Fitting a nanobody to a DUF4258 domain

The site on this DUF4258 domain-containing protein from Pseudomonadota poses a problem of mixed chemistry. A largely nonpolar helix carries a glutamate, and the neighbouring strand sets an arginine beside an isoleucine. A binder has to cover the greasy side chains while giving partners to the charges and backbone groups that it shields from water.

Target sequence: MKLGIVSSHARMSMKRRGIPPLALETLFAYGRIEHAPHGSRVVYFSRVGKAALSKLHPPKQIDRWADMYAVLDPQNEVITVGYRTNRIRRH

Starting nanobody (VHH): QVQLVESGGGLVQPGGSLRLSCAASGIDIILAVAGWYRQAPGKQRELVARSSSILGTSYADSVKGRFTISRDNDKSTVYLQMNSLKPEDTAVYYCNIKSAPGPGGEPSDSWGQGTQVTVSS

Every structure and binding outcome here was predicted by computer, and none was measured. Residues are numbered sequentially along each chain, not by an antibody scheme. A script made each mutant by editing the binder's parent sequence, meaning the best design so far, and edits were carried forward only where stated.

1. V33->H and S52->H changed CDR1 and CDR2 residues that lay against target E25, with S52 hydrogen-bonded to it. By the model's reckoning, the mutant was a weaker binder than the parent sequence. No reliable pose emerged; the histidine rings may have crowded the glutamate.

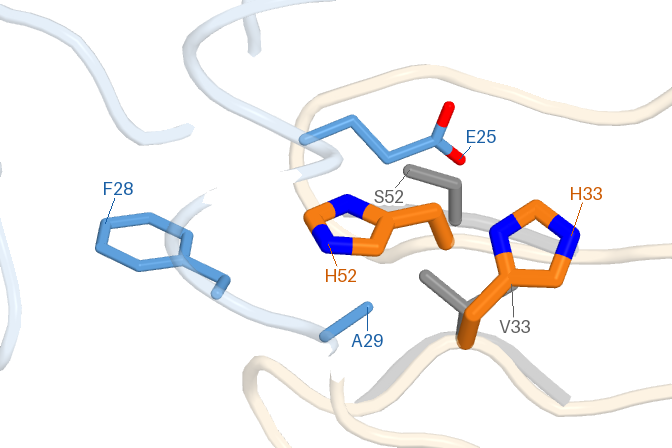
V33->H and S52->H are laid onto the parent pose, with old side chains gray, new ones orange and target E25, F28 and A29 blue. Here and below, any dashes link polar atoms that lie close in one sampled model; the discussion ignores those that don't recur across predictions.

2. P101->F replaced a CDR3 proline that only grazed target I33. Relative to the parent sequence, it made a far better predicted binder and was carried forward. F101 rested against target I33 and L72. Binder A100 gained packing with target F28 and binder G105 a backbone hydrogen bond with target I33, while binder E106 left target V48. The gain could reflect added nonpolar contact, release from proline's backbone constraint, or both.

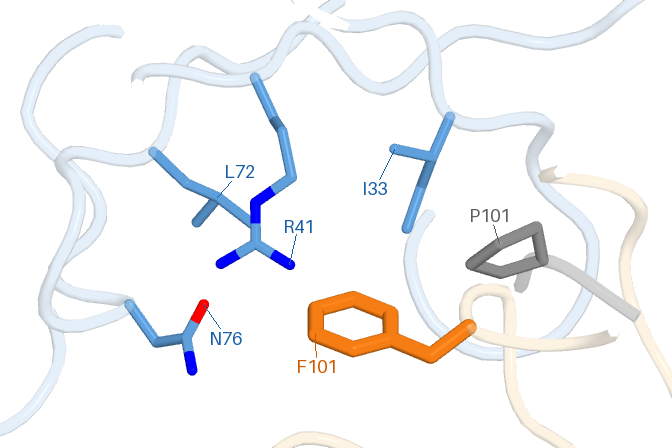
P101->F is shown with target I33, R41, L72 and N76.

3. R50->N removed a CDR2 salt bridge to target E25, and A100->F enlarged a CDR3 alanine that sat against target F28, G31 and I33, backbone-bonded to F28. The predicted result was a large regression from the parent sequence. The model could not place the mutant with confidence. Lost charge pairing and crowding were both plausible causes.

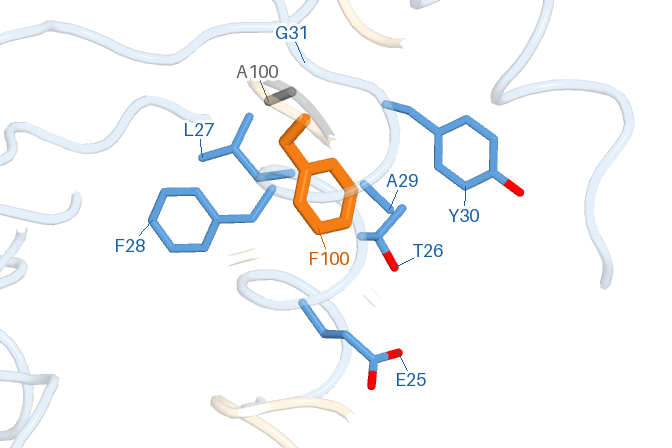
A100->F is laid onto the parent pose beside target F28, A29, Y30 and G31.

4. K98->F and F101->Y altered CDR3, where the lysine touched target A29 and Y30 and the phenylalanine touched target I33 and L72. The model rated this mutant a much weaker binder than the parent sequence. Its pose was uncertain, so contacts could not show whether the new ring or the new hydroxyl was responsible.

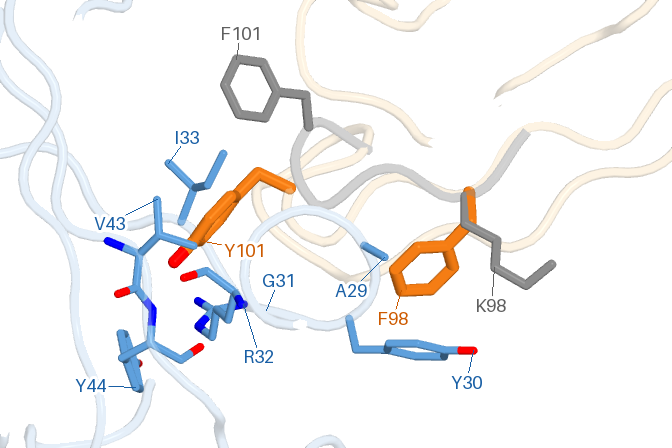
K98->F and F101->Y are overlaid on the parent pose near target A29, Y30 and I33.

5. S53->W put a large ring in place of a CDR2 serine that brushed target K2 and I5. Compared with the parent sequence, it gave a far poorer predicted binder. W53 leaned on target I5, but binder L31 lost contact with target L72. In this version of the loop, accommodating the ring may have disturbed neighbouring packing.

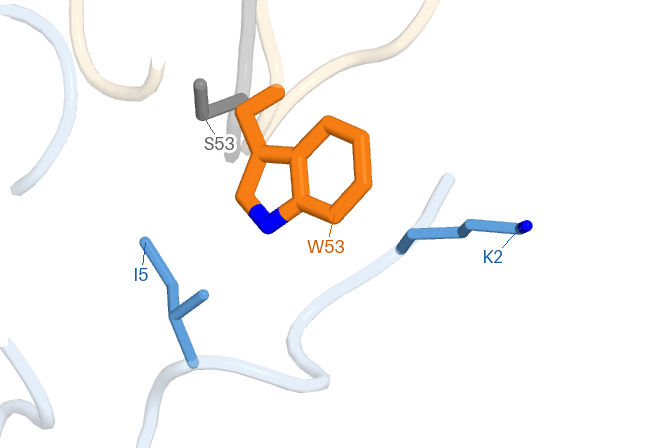
S53->W is shown beside target K2 and I5.

6. P107->I replaced a CDR3 proline lying against target Y30 and G31. The computed outcome was a large step back from the parent sequence. No dependable pose was found. Proline's compact ring may have suited this surface or set the path of the loop.

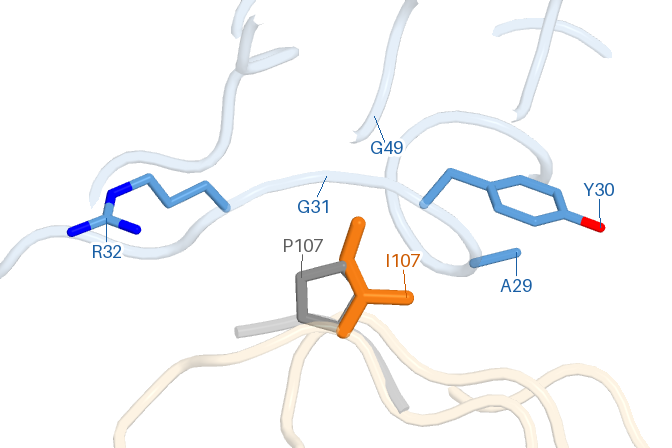
P107->I is shown with target Y30, G31 and R32.

7. S99->R and G105->R added positive charge to CDR3, where the serine skimmed target F28 and A29 and the glycine bonded to the backbone of target I33. By the model's estimate, the mutant bound more weakly than the parent sequence. R99 made only glancing contacts, and R105 held no steady one. Binder F101 gained a backbone bond with target I33 but lost its packing there and on target L72, suggesting that the loop had shifted.

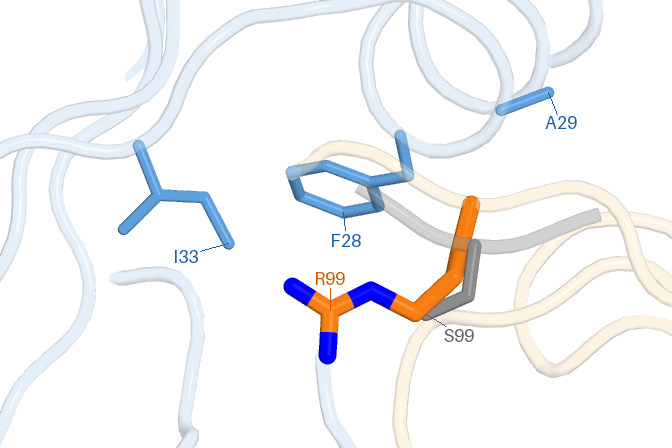
S99->R is shown near target F28, A29 and I33.

8. A100->G removed the methyl group from a residue nestled against target F28, G31 and I33, while E106->P removed a salt bridge to target R32. Relative to the parent sequence, the pair made a far poorer predicted binder. The pose was unresolved, and either lost interaction, or a changed loop shape, could have been the cause.

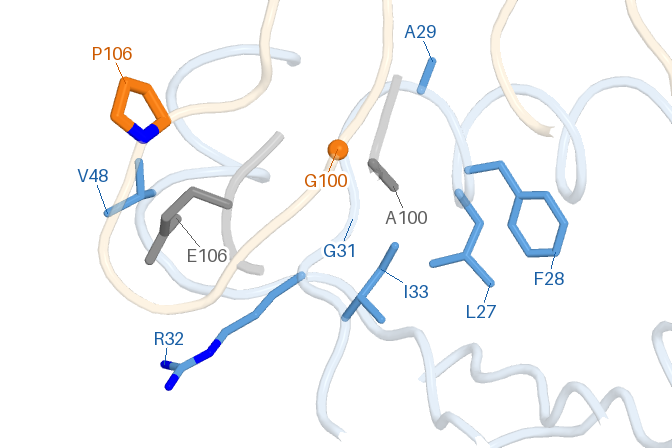
A100->G and E106->P are shown with target F28, G31, R32 and I33.

9. L55->Y changed a CDR2 leucine covering target P21, L22 and E25, and F101->M changed the ring beside target I33 and L72. The prediction was a large regression from the parent sequence. No trustworthy pose emerged. Tyrosine may have been too bulky against the helix, but the edits were not tested separately.

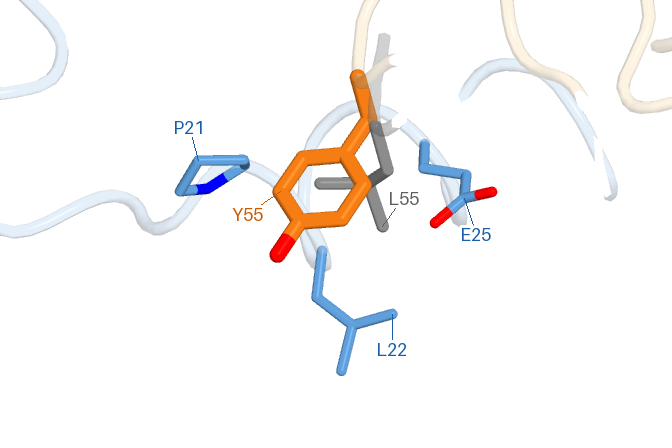
L55->Y is shown against target P21, L22 and E25.

10. D28->G replaced a CDR1 aspartate that scarcely reached target N76, and A100->S added a hydroxyl to the alanine beside target F28, G31 and I33. The model judged the mutant a much weaker binder than the parent sequence. It could not be placed reliably. A hydroxyl buried without a partner, or a loosened CDR1, might explain the loss.

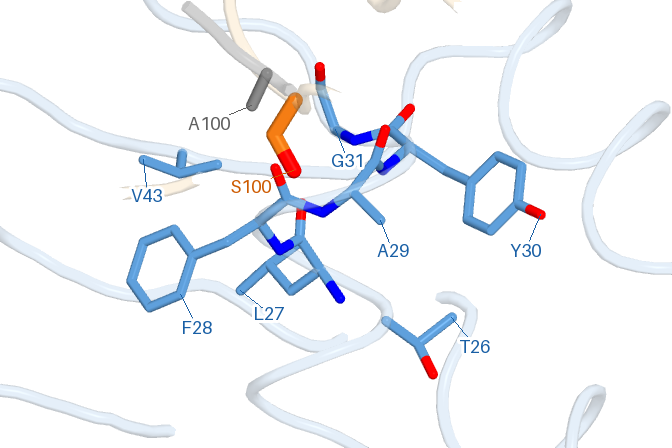
A100->S is laid onto the parent pose near target F28, A29 and G31.

11. K98->I exchanged the lysine on target A29 and Y30 for a branched, uncharged residue. Against the parent sequence, this made a poorer predicted binder. I98 kept those contacts, and binder A100 even gained a backbone bond with target A29, so the contacts did not explain the decline.

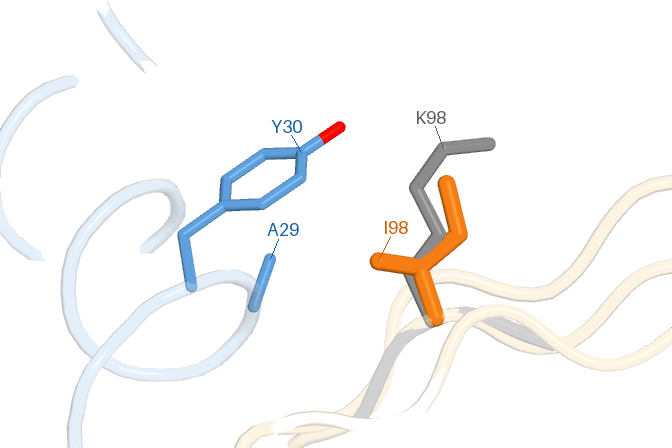
K98->I is shown with target A29 and Y30.

12. P107->V put valine in place of the proline on target Y30 and G31. The modelled result was a steep drop from the parent sequence. V107 still touched target Y30 but no longer G31. Together with the isoleucine mutant, this suggested that proline's shape mattered more here than nonpolar character alone.

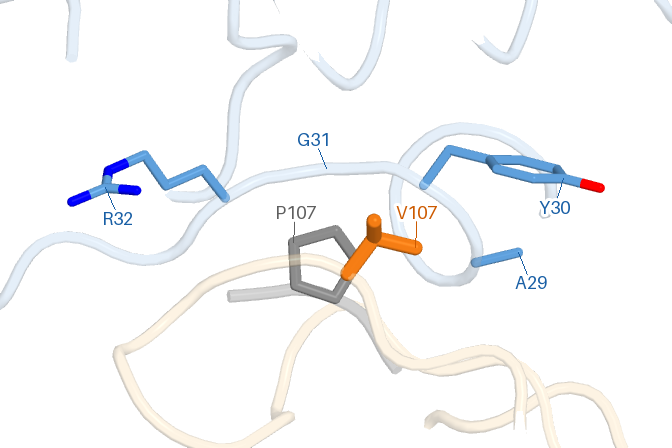
P107->V is shown beside target A29, Y30, G31 and R32.

13. I54->L reshaped a CDR2 side chain set among target P21, L24, E25 and F28, and G105->L replaced the glycine backbone-bonded to target I33. By the model's reckoning, the mutant was far weaker than the parent sequence. L54 traded target P21 for I5, and L105 touched target I33 and H35 without the backbone bond. Binder A100 and P107 lost target I33 and G31, respectively. The new packing probably could not repay a less well seated CDR3, though either edit may have contributed.

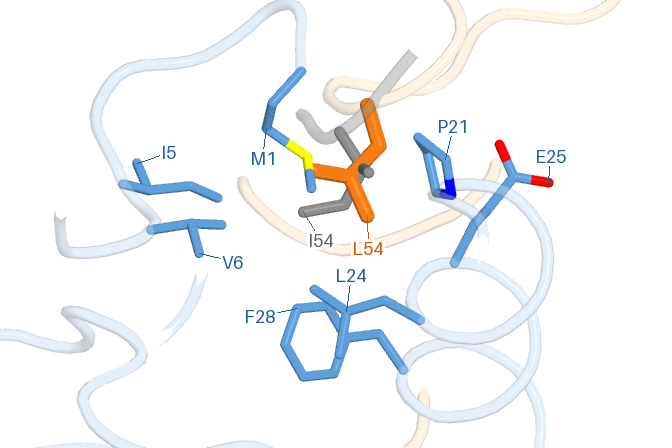
I54->L is shown among target I5, P21, L24, E25 and F28.

14. S53->F placed another aromatic residue at the serine that lightly touched target K2 and I5. Relative to the parent sequence, predicted binding was poorer. F53 settled against target I5 with no other contacts changed, which left the loss unexplained.

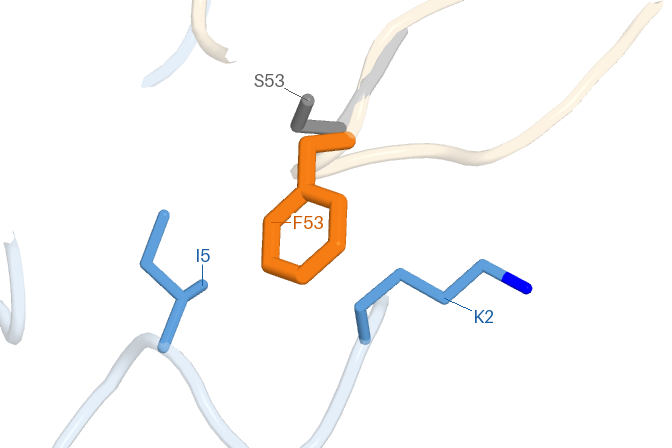
S53->F is shown beside target K2 and I5.

15. L31->F enlarged a CDR1 leucine touching target I5, F28 and L72, and K98->P replaced the lysine on target A29 and Y30. The computed outcome was a large regression from the parent sequence. With no credible pose, crowding by the ring and backbone distortion by proline both remained possible.

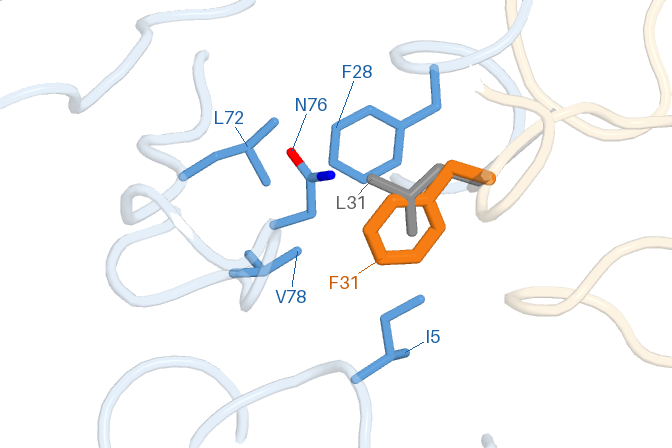
L31->F is overlaid on the parent pose among target I5, F28 and L72.

16. S53->W returned at the serine that brushed target K2 and I5, now with G56->P at a CDR2 glycine that had no steady target contact. The model rated the mutant a stronger binder than the parent sequence, and both edits were carried forward. W53 reached target I5, V6, L24, E25 and F28, while binder S52 and I54 lost packing on target E25 and F28, respectively. Binder F101 gained target F28, and binder P107 gained target R32. Only P56 distinguished this sequence from mutant 5, and it too lacked steady contact, so it probably helped by shaping the loop.

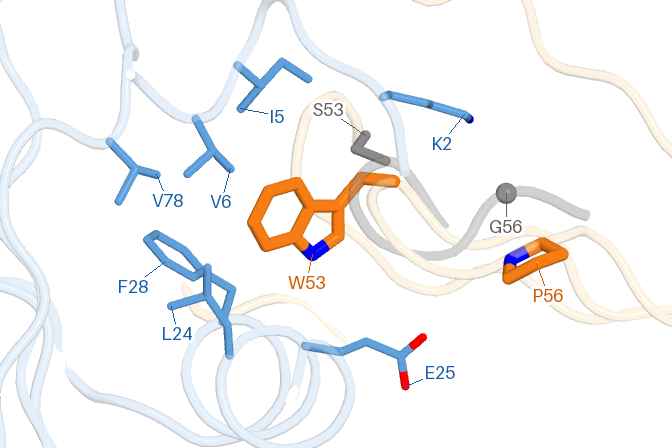
S53->W and G56->P are shown with target I5, V6, L24, E25 and F28.

17. A100->P replaced the alanine backbone-bonded to target F28, and F101->Y added a hydroxyl to the ring on target F28, I33 and L72. Compared with the parent sequence, the pair made a far poorer predicted binder. P100 lost the backbone bond and its contact with target G31. Y101 hydrogen-bonded to target N76 but kept packing only on target I33. Proline has no amide hydrogen to donate, a plausible cause, although tyrosine may have shared the blame.

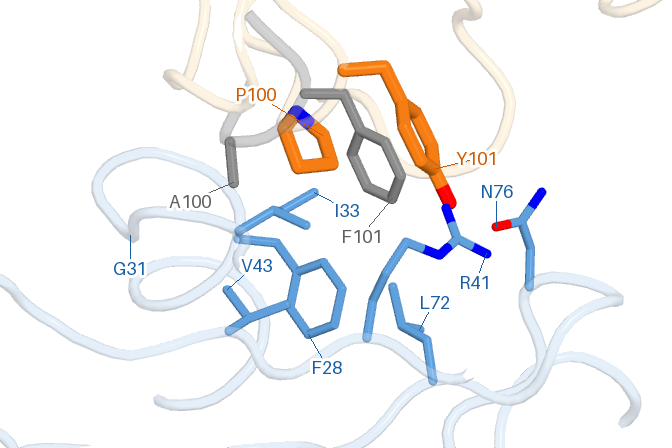
A100->P and F101->Y are shown with target F28, G31, I33, L72 and N76.

18. L31->I and L55->V replaced leucines, the first touching target I5 and F28 and the second target P21, L22 and E25. The prediction was a large setback from the parent sequence. V55 kept its partners, but I31 lost target I5, and binder K98 and P107 slipped off target A29 and R32, respectively. Branching closer to the backbone may have spoiled the fit despite the similar chemistry.

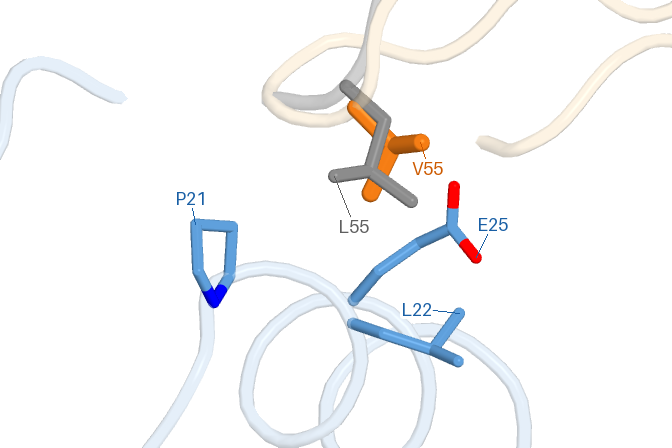
L55->V is shown against target P21, L22 and E25.

19. W53->S and F101->G removed aromatic side chains, the first spanning target I5, V6, L24, E25 and F28 and the second touching target F28, I33 and L72. By the model's reckoning, the mutant was a stronger binder than the parent sequence, and both edits were kept. S53 made only light contact, but G101 formed a backbone hydrogen bond with target G31, as did binder I54 with target K2. Binder I30 and S52 regained packing on target N76 and E25, while binder P107 left target R32. Smaller residues may have let the backbones pair more closely, though neither edit was isolated.

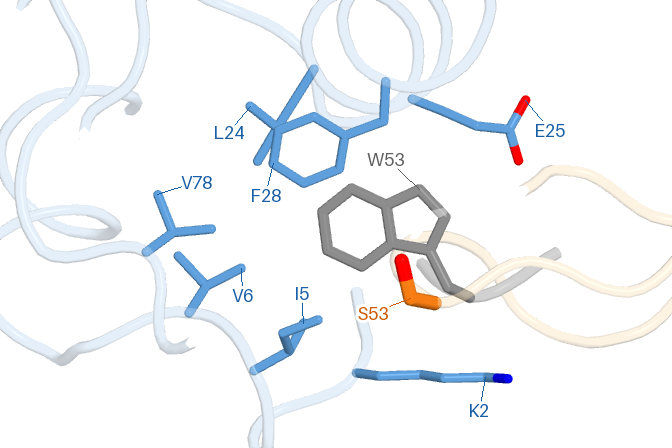
W53->S is shown with target K2, I5, V6, L24, E25 and F28.

Mutant 19 was the best design overall. It differed from the start only by G56->P and P101->G, yet was predicted to bind far better, with a confidently modelled interface.

Final sequence: QVQLVESGGGLVQPGGSLRLSCAASGIDIILAVAGWYRQAPGKQRELVARSSSILPTSYADSVKGRFTISRDNDKSTVYLQMNSLKPEDTAVYYCNIKSAGGPGGEPSDSWGQGTQVTVSS

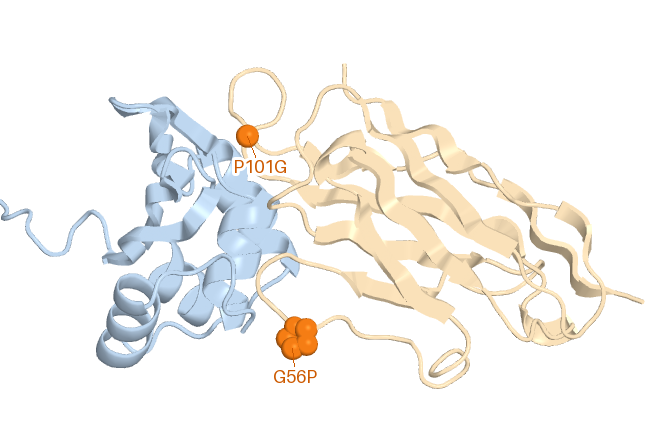
The final complex is shown with the target pale blue, the binder pale orange and the changed positions, P56 and G101, as orange spheres.

Along the target's helix, the predictions favored aliphatic side chains around a polar anchor. In the final model, binder R50 and S52 gave target E25 a salt bridge and a hydrogen bond, with binder V33 alongside. Binder I54 and L55 covered target P21, L22, L24 and F28, while binder L31 met target F28 and L72. These positions were edited only in pairs of changes, so their individual importance remained an inference.

Toward the strand, the predictions favored a compact CDR3 with its backbone available for hydrogen bonds. Binder A100, G101, G104 and G105 bonded to target F28, G31, R32 and I33, respectively, and the acidic binder E106 paired with target R32. Single edits supported keeping binder K98 and especially P107 against target Y30.

The predictions disfavored branched replacements at binder positions 98 and 107, aromatic residues at 53 without proline at 56, and every combination that altered binder A100 or G105. Large rings suited some backgrounds, but the most favored design combined proline at 56 with small residues at 53 and 101, and met the target backbone to backbone.